Scientist: The target is a bacterial nucleotidyltransferase family protein: MSLSRREEILEVLRRSLSDLASRYDVASLRLFGSAARGEDTEHSDIDLVVSFRSAPTFDRYMDLLYALEDLLGAPIDLVTTGSLKPRLEERVHREGVLVA

The starting minibinder is: SEAIAYIESLVGRITTEEDLANAISEIRQRYRELEGVLRFLKQAERFIPMLLREDEEAAVEVGKEILLKLARKIAEAEQ

The two are predicted to dock like this:
């Protein structure tokens, strides 16, 4: 029995989390959207919410985005916790799957 | 190049958050068929609000720098 795409995404991210935290100052990472709900296809963007221990430069933020795309082999829609509107923030907490 | 001249002109008129947002919208429309530009602007729009919460004036200046970086990337692709 093969892993679902959701489970594969989570496994990769969890295995990589220590490196992401060290290299990009990531404090938390959460999967949300269609991938978290198990409704995505391999062509869907992967929706991630990130927080940082300290505010990154835009270059570091983009480096993280590219690293995640390389890691997951799919386009990433990366959002910061500080940029979430209240209604989206509620959905992320309800639907989101904490990576760590 | 045409992209650098165009975007520098828009950036030169930015003083507020509203000006920055309008400039981003205009650039998106001008280059709407370039997926790389659309993706870049989407991420800029995700990143900038994080800074606005701390210091609006500094965030606007960072936004201007991001757009000038985009102009150079577009100009490189035009070559």
């Amino acid at each position: 029995m093969s892993l679902s795409r959701r489970e594969e995404i989570l496994e990769v991210l969890r295995r990589s989390l220590s490196d992401l935290a060290s290299r990009y100052d990531v404090a938390s990472l959460r999967l949300f959207g269609s991938a978290a709900r198990g409704e995505d296809t391999e062509h869907s963007d992967i929706d991630l919410v990130v927080s940082f221990r300290s505010a990154p430069t835009f270059d570091r933020y983009m480096d993280l985005l590219y690293a995640l795309e390389d890691l997951l082999g799919a386009p990433i829609d990366l959002v910061t916790t500080g940029s979430l509107k209240p209604r989206l923030e509620e959905r992320v907490h309800r639907e989101g799957v904490l990576v760590a | 190049s045409e992209a650098i001249a165009y975007i520098e002109s828009l950036v030169g008129r930015i003083t507020t958050e509203e000006d920055l947002a309008n400039a981003i919208s205009e650039i998106r429309q001008r280059y709407r068929e370039l997926e790389g530009v659309l993706r870049f602007l989407k991420q800029a729009e995700r990143f900038i609000p994080m800074l606005l919460r701390e210091d609006e004036e500094a965030a606007v200046e960072v936004g201007k720098e991001i757009l000038l970086k985009l102009a150079r990337k577009i100009a490189e692709a035009e070559q």

Colleague: All structures and outcomes here come from computer prediction, with nothing measured in a lab.

Scientist: The first candidate makes F47L and M50E in the binder's helix 3, and K69A in helix 4. Phe47 rests against the target's Pro56, Thr57, Phe58 and Tyr61, Met50 touches its Pro56 and Thr80, and Lys69 forms a salt bridge with its Asp59. What happens?

Colleague: Computed binding goes down sharply, so the starting design remains the baseline. No reliable binding arrangement emerges. Shrinking an aromatic side chain, charging a nonpolar contact and removing a salt bridge could each contribute.

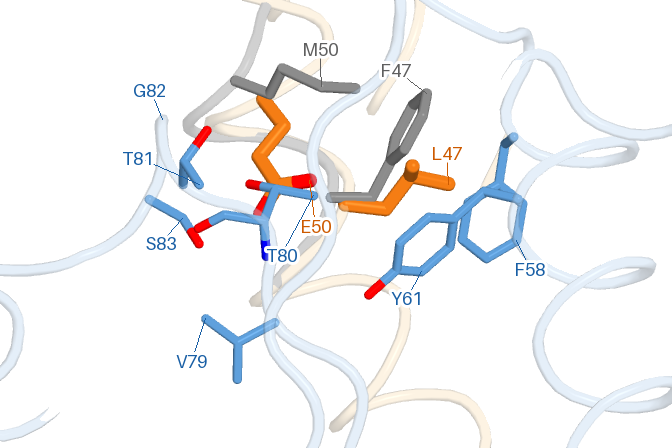
F47L and M50E are overlaid on the baseline pose, with old side chains gray, new ones orange, and target residues including Phe58, Tyr61 and Thr80 blue. Each close-up shows one of several predicted models, with close polar atoms joined by dashes; the text counts only contacts that most of the models share.

Scientist: What about R46Y with F47I? Arg46, beside Phe47 in helix 3, pairs with target Asp77 and leans on target Val79.

Colleague: This candidate underperforms badly in silico and cannot be placed on the target with confidence. Losing the charge pair, the ring at 47, or both may be responsible.

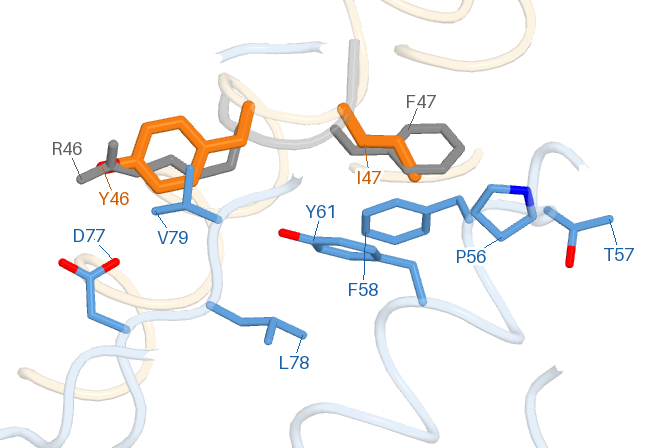
R46Y and F47I are shown with target Phe58, Tyr61, Asp77 and Val79.

Scientist: Suppose R46Y comes with I66M instead. Ile66, in helix 4, touches target Phe58.

Colleague: It is predicted to bind more weakly. Tyr46 keeps the Val79 contact and makes backbone hydrogen bonds to target Thr80 and Ser83, while Met66 still meets Phe58. The missing salt bridge may be the cost. Since both candidates share R46Y, the previous, steeper fall points toward F47I.

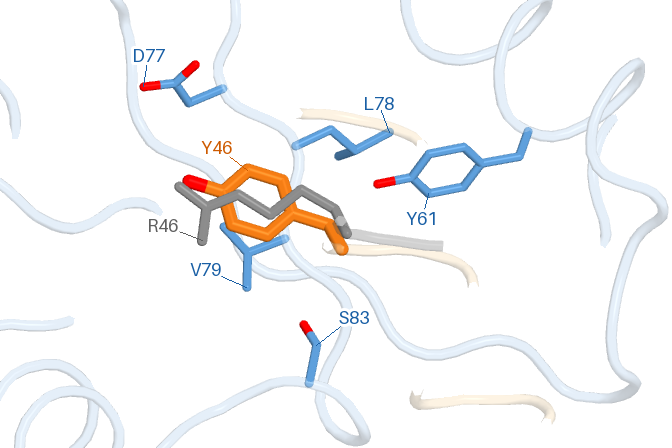
R46Y is shown with target Asp77, Val79 and Ser83.

Scientist: Next come K42R, Q43G and R53A, all in helix 3. Lys42 forms salt bridges with target Asp45 and Asp77. Gln43 hydrogen-bonds to target Tyr61 and lies against it, Met62 and Leu65. Arg53 hydrogen-bonds to the backbone of target Gly82.

Colleague: Computed binding goes up, and all three edits enter the baseline. Arg42 keeps only the Asp45 bridge, Gly43 just grazes the target, and Ala53 makes no lasting contact. Binder Arg39 now meets target Tyr66, while binder Pro49 loosens from target Ser83. These changes are mostly losses and don't explain the gain.

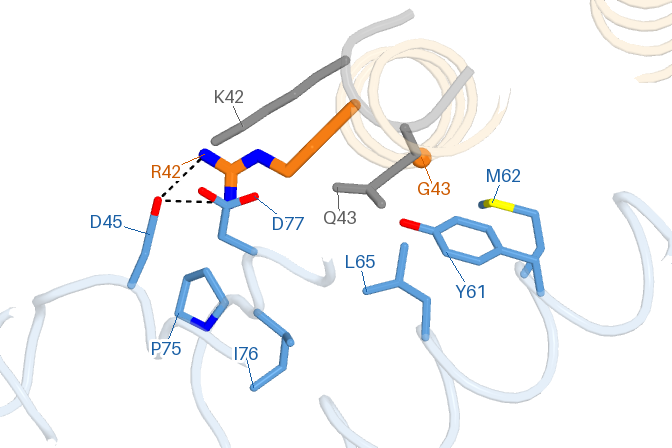
Q43G and K42R are shown with target Asp45, Tyr61, Met62, Leu65 and Asp77.

Scientist: How do M50Y and E54Q fare? Further along helix 3, Met50 touches target Pro56 and Thr80, while Glu54 has no stable partner on the target.

Colleague: The pair outperforms the baseline in silico and is carried forward. Tyr50 keeps both contacts, and Gln54 brushes target Gly82. An aromatic ring may suit the proline better than flexible methionine does, though removing a negative charge could also matter.

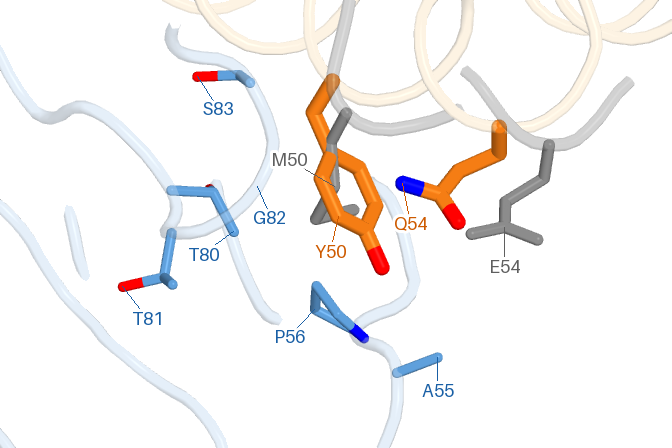
M50Y and E54Q are shown with target Pro56, Thr80 and Gly82.

Scientist: And R46E with F47R, replacing the binder's partner for target Asp77 and its ring beside target Phe58 and Tyr61?

Colleague: Predicted binding is far weaker, with no trustworthy pose. Plausibly, glutamate repels Asp77 while arginine brings a charge into a largely nonpolar patch.

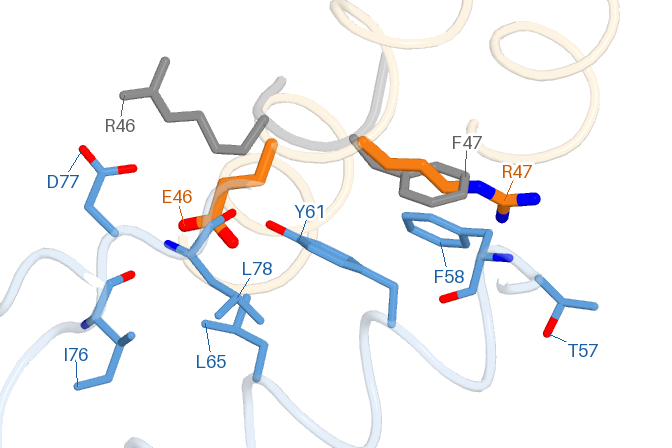
F47R and R46E are overlaid on the baseline pose near target Phe58, Tyr61 and Asp77.

Scientist: Take P49E and L52F, in helix 3. Pro49 only skims target Ser83, and Leu52 has no persistent target contact.

Colleague: This candidate is predicted to bind more tightly and becomes the baseline. Glu49 and Phe52 are no more engaged than their predecessors, but binder Tyr50 gains target Ser83, and binder Lys69 gains target Phe58. The effect may be indirect: proline lacks the backbone NH that a helix uses for hydrogen bonding, so replacing it could steady helix 3. The two edits cannot be separated, though.

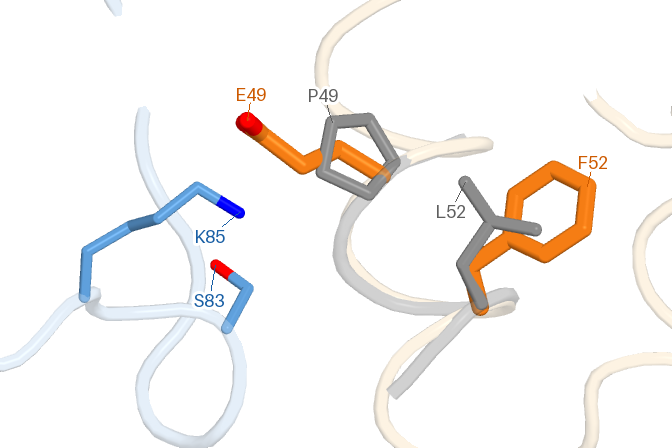
P49E and L52F are shown with target Ser83 and Lys85.

Scientist: What of G43L with F47I? Gly43 lightly touches target Tyr61, Met62 and Leu65, one helical turn from where Phe47 also meets Tyr61.

Colleague: Computed binding drops steeply, and the model finds no dependable placement. Leucine might crowd the space glycine leaves, and branched isoleucine probably cannot stand in for a flat ring.

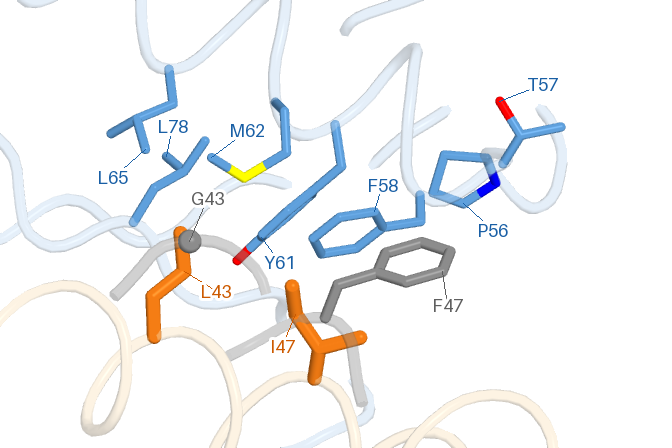
F47I and G43L are shown with target Phe58, Tyr61, Met62 and Leu65.

Scientist: Then there is R39F with F47P. Arg39, also in helix 3, lies against target Tyr66 and forms a salt bridge with target Glu69.

Colleague: It underperforms by a wide margin in silico, leaving the pose uncertain. Proline removes the ring at 47 and may distort the helix, while Phe39 cannot form the salt bridge.

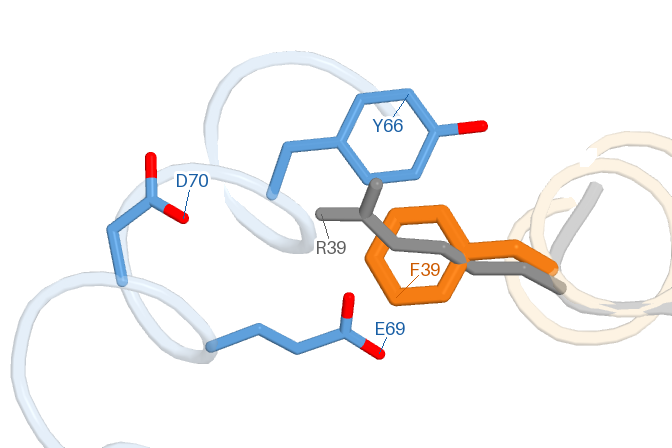
R39F is overlaid on the baseline pose near target Tyr66, Glu69 and Asp70.

Scientist: How about R46V and F47M, at the positions facing target Asp77 and Val79 and the patch around target Phe58?

Colleague: Binding is predicted to be much weaker. Val46 touches target Tyr61 and Val79 but has no salt bridge, although binder Arg42 picks one up with Asp77. Met47 retains target Pro56, Phe58 and Tyr61 but misses Thr57. Binder Arg39, Ala44 and Tyr50 lose target Tyr66, Phe58 and Thr80, respectively. Being hydrophobic is apparently not enough for this pair of positions.

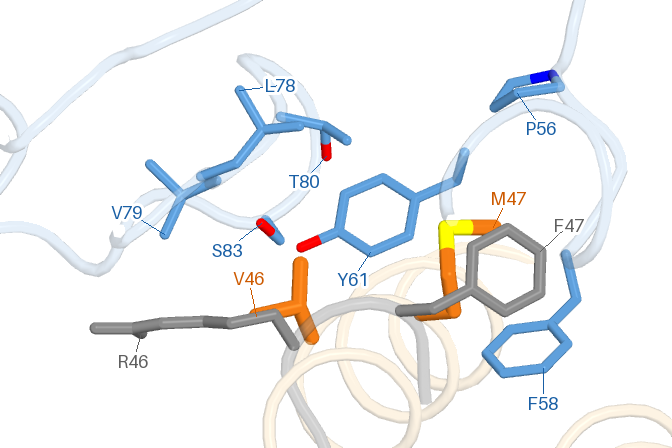
F47M and R46V are shown with target Pro56, Phe58, Tyr61 and Val79.

Scientist: Now R39Y with D55N. Arg39 meets target Tyr66 and Glu69, and Asp55 sits in a binder loop without a steady hold on the target.

Colleague: Computed binding rises, and both edits join the baseline. Tyr39 nestles among target Leu65, Tyr66, Glu69 and Pro75 and hydrogen-bonds to the backbone of target Ile76. Binder Arg42 bonds to that backbone too, while binder Phe40 and Ala53 gain target Met62 and Ser83, respectively. Asn55 makes no lasting contact, so tyrosine, combining a broad ring with a hydroxyl, is the likelier contributor.

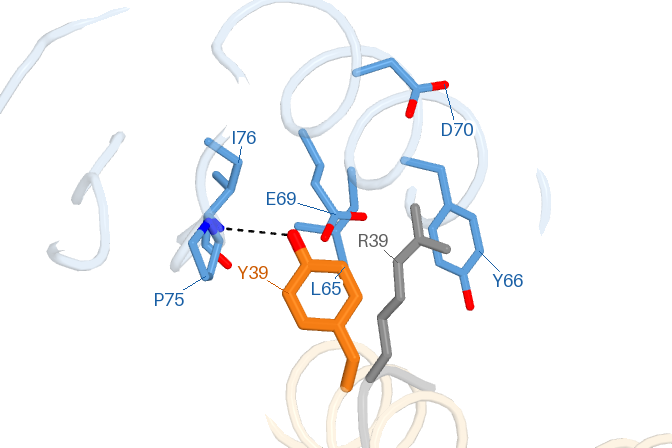
R39Y is shown with target Leu65, Tyr66, Glu69, Pro75 and Ile76.

Scientist: What do E49R and I66V do? Glu49 grazes target Ser83, and Ile66 rests on target Phe58.

Colleague: Computed binding is essentially unchanged, and the baseline stays. Arg49 and Val66 keep those same contacts. Binder Arg42 comes against target Asp77, while binder Arg46 leaves target Val79. Position 49 seems peripheral enough to accept either charge, and 66 appears to tolerate a smaller nonpolar group.

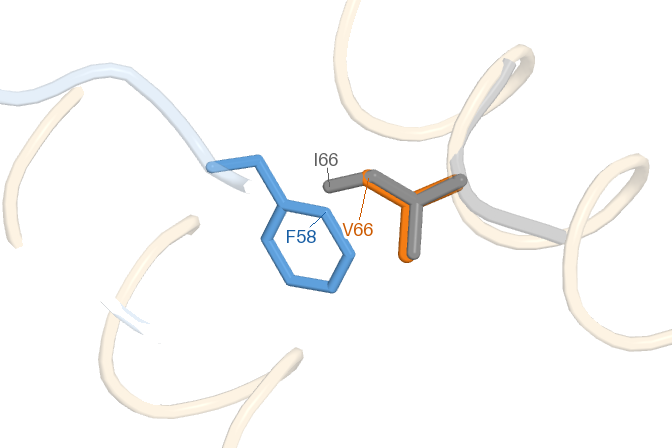
I66V is shown with target Phe58.

Scientist: Consider Y39F, F47L and Q54T. Tyr39 bonds to target Ile76, Phe47 covers the patch around target Phe58, and Gln54 brushes target Gly82.

Colleague: In silico, this one underperforms severely. Phe39 touches target Met62, Leu65, Tyr66 and Glu69 but loses Pro75 and the Ile76 bond. Leu47 reaches only Phe58, and Thr54 remains marginal. Both the missing hydroxyl and the reduced coverage at 47 are plausible causes.

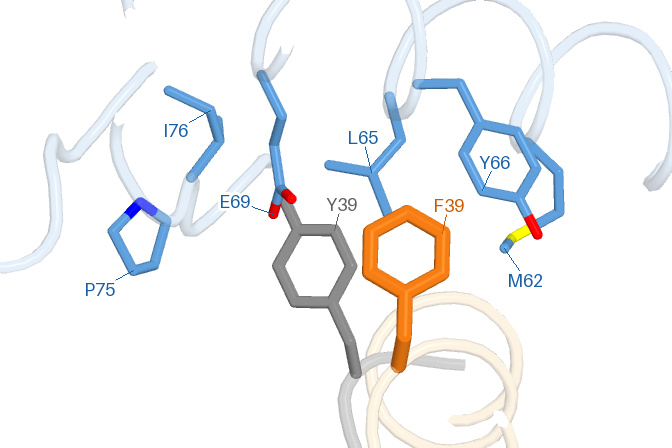
Y39F is shown with target Met62, Leu65, Tyr66, Pro75 and Ile76.

Scientist: And Y39T with F47E, replacing those same two rings with polar side chains?

Colleague: Computed binding falls a long way, and the binder shifts position. Thr39 contacts target Leu65, Tyr66 and Glu69, hydrogen-bonding to Glu69 instead of Ile76. Glu47 keeps only target Phe58, and binder Arg42 loses its bridge to target Asp45. Threonine is probably too short to replace tyrosine, and glutamate is poorly suited to an aromatic surface.

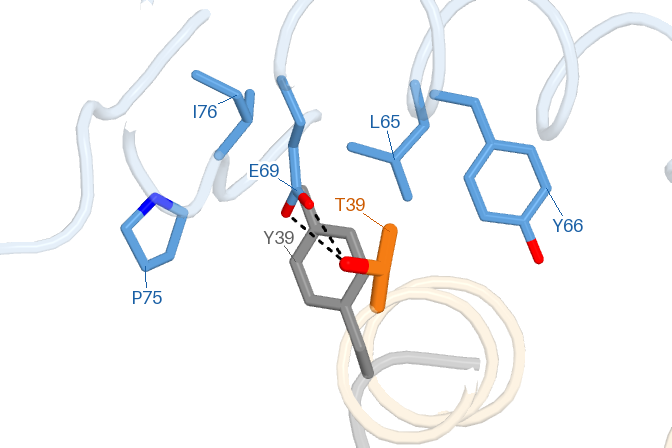
Y39T is shown with target Leu65, Tyr66, Glu69 and Ile76.

Scientist: What about Y39V, R42I and Q54H? Tyr39 and Arg42 both bond to target Ile76, Arg42 also pairs with target Asp45, and Gln54 skims target Gly82.

Colleague: The prediction is for weaker binding. Val39 holds only target Tyr66 and Glu69, and Ile42 scarcely reaches Ile76. His54 settles against Gly82, which seemingly cannot make up for the lost packing, hydrogen bonds and salt bridge.

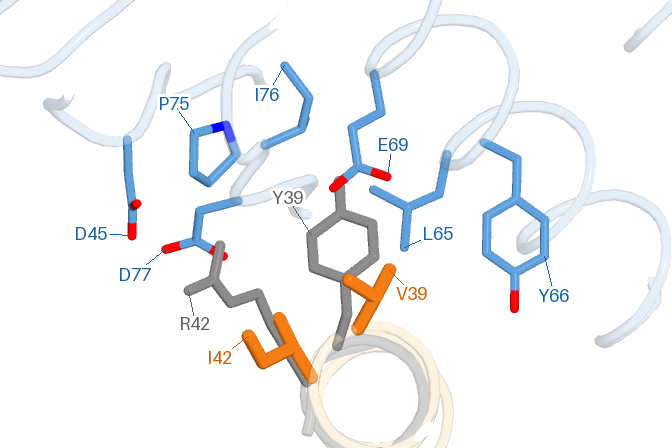
Y39V and R42I are shown with target Asp45, Tyr66, Glu69 and Ile76.

Scientist: How do Y39F, F40L and A53L fare? Along helix 3, Tyr39 bonds to target Ile76, Phe40 lies against target Phe58 and Met62, and Ala53 touches target Ser83.

Colleague: Computed binding goes down heavily. Phe39 loses target Pro75, and neither it nor binder Arg42 bonds to Ile76. Leu40 only grazes target Met62 and Tyr66, though Leu53 keeps Ser83 and binder Leu70 gains Phe58. The lost hydroxyl at 39 and lost ring at 40 may share the blame.

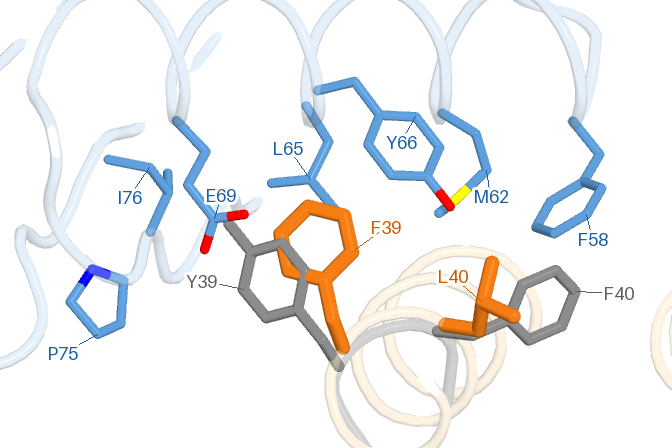
Y39F and F40L are shown with target Phe58, Met62, Tyr66 and Ile76.

Scientist: Which design comes out best overall?

Colleague: The one carrying R39Y, K42R, Q43G, P49E, M50Y, L52F, R53A, E54Q and D55N. It far outperforms the starting design in silico, and its interface is predicted with confidence. Its sequence is: SEAIAYIESLVGRITTEEDLANAISEIRQRYRELEGVLYFLRGAERFIEYLFAQNEEAAVEVGKEILLKLARKIAEAEQ

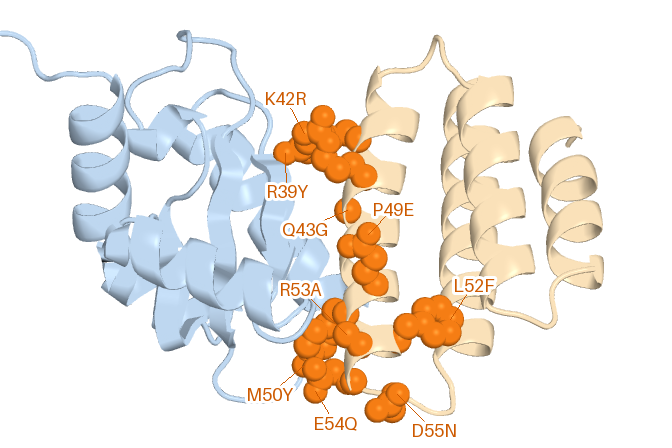
The final complex shows the target in pale blue and the binder in pale orange, with side chains that differ from the start as orange spheres.

Scientist: So what does this target want from a binder?

Colleague: The predictions favor an aromatic face on helix 3. Phe47 covers target Pro56, Thr57, Phe58 and Tyr61, and every candidate replacing it fares far worse, though always with other edits present. Tyr39 supplies packing and a hydrogen bond to the backbone of target Ile76. Phe40 meets target Phe58 and Met62, and Tyr50 meets target Pro56, Thr80 and Ser83. Nonpolar binder residues Ala44 and Ile66 help surround Phe58.

They also favor positive side chains around that face, with binder Arg42, Arg46 and Lys69 pairing with target Asp45, Asp77 and Asp59, respectively. Glycine is accepted at binder position 43, and either charge at 49. They argue against swapping the interface rings for aliphatic or charged groups, removing the Tyr39 hydroxyl, giving up the positive charges at 42 and 46, or placing proline in the binding helix.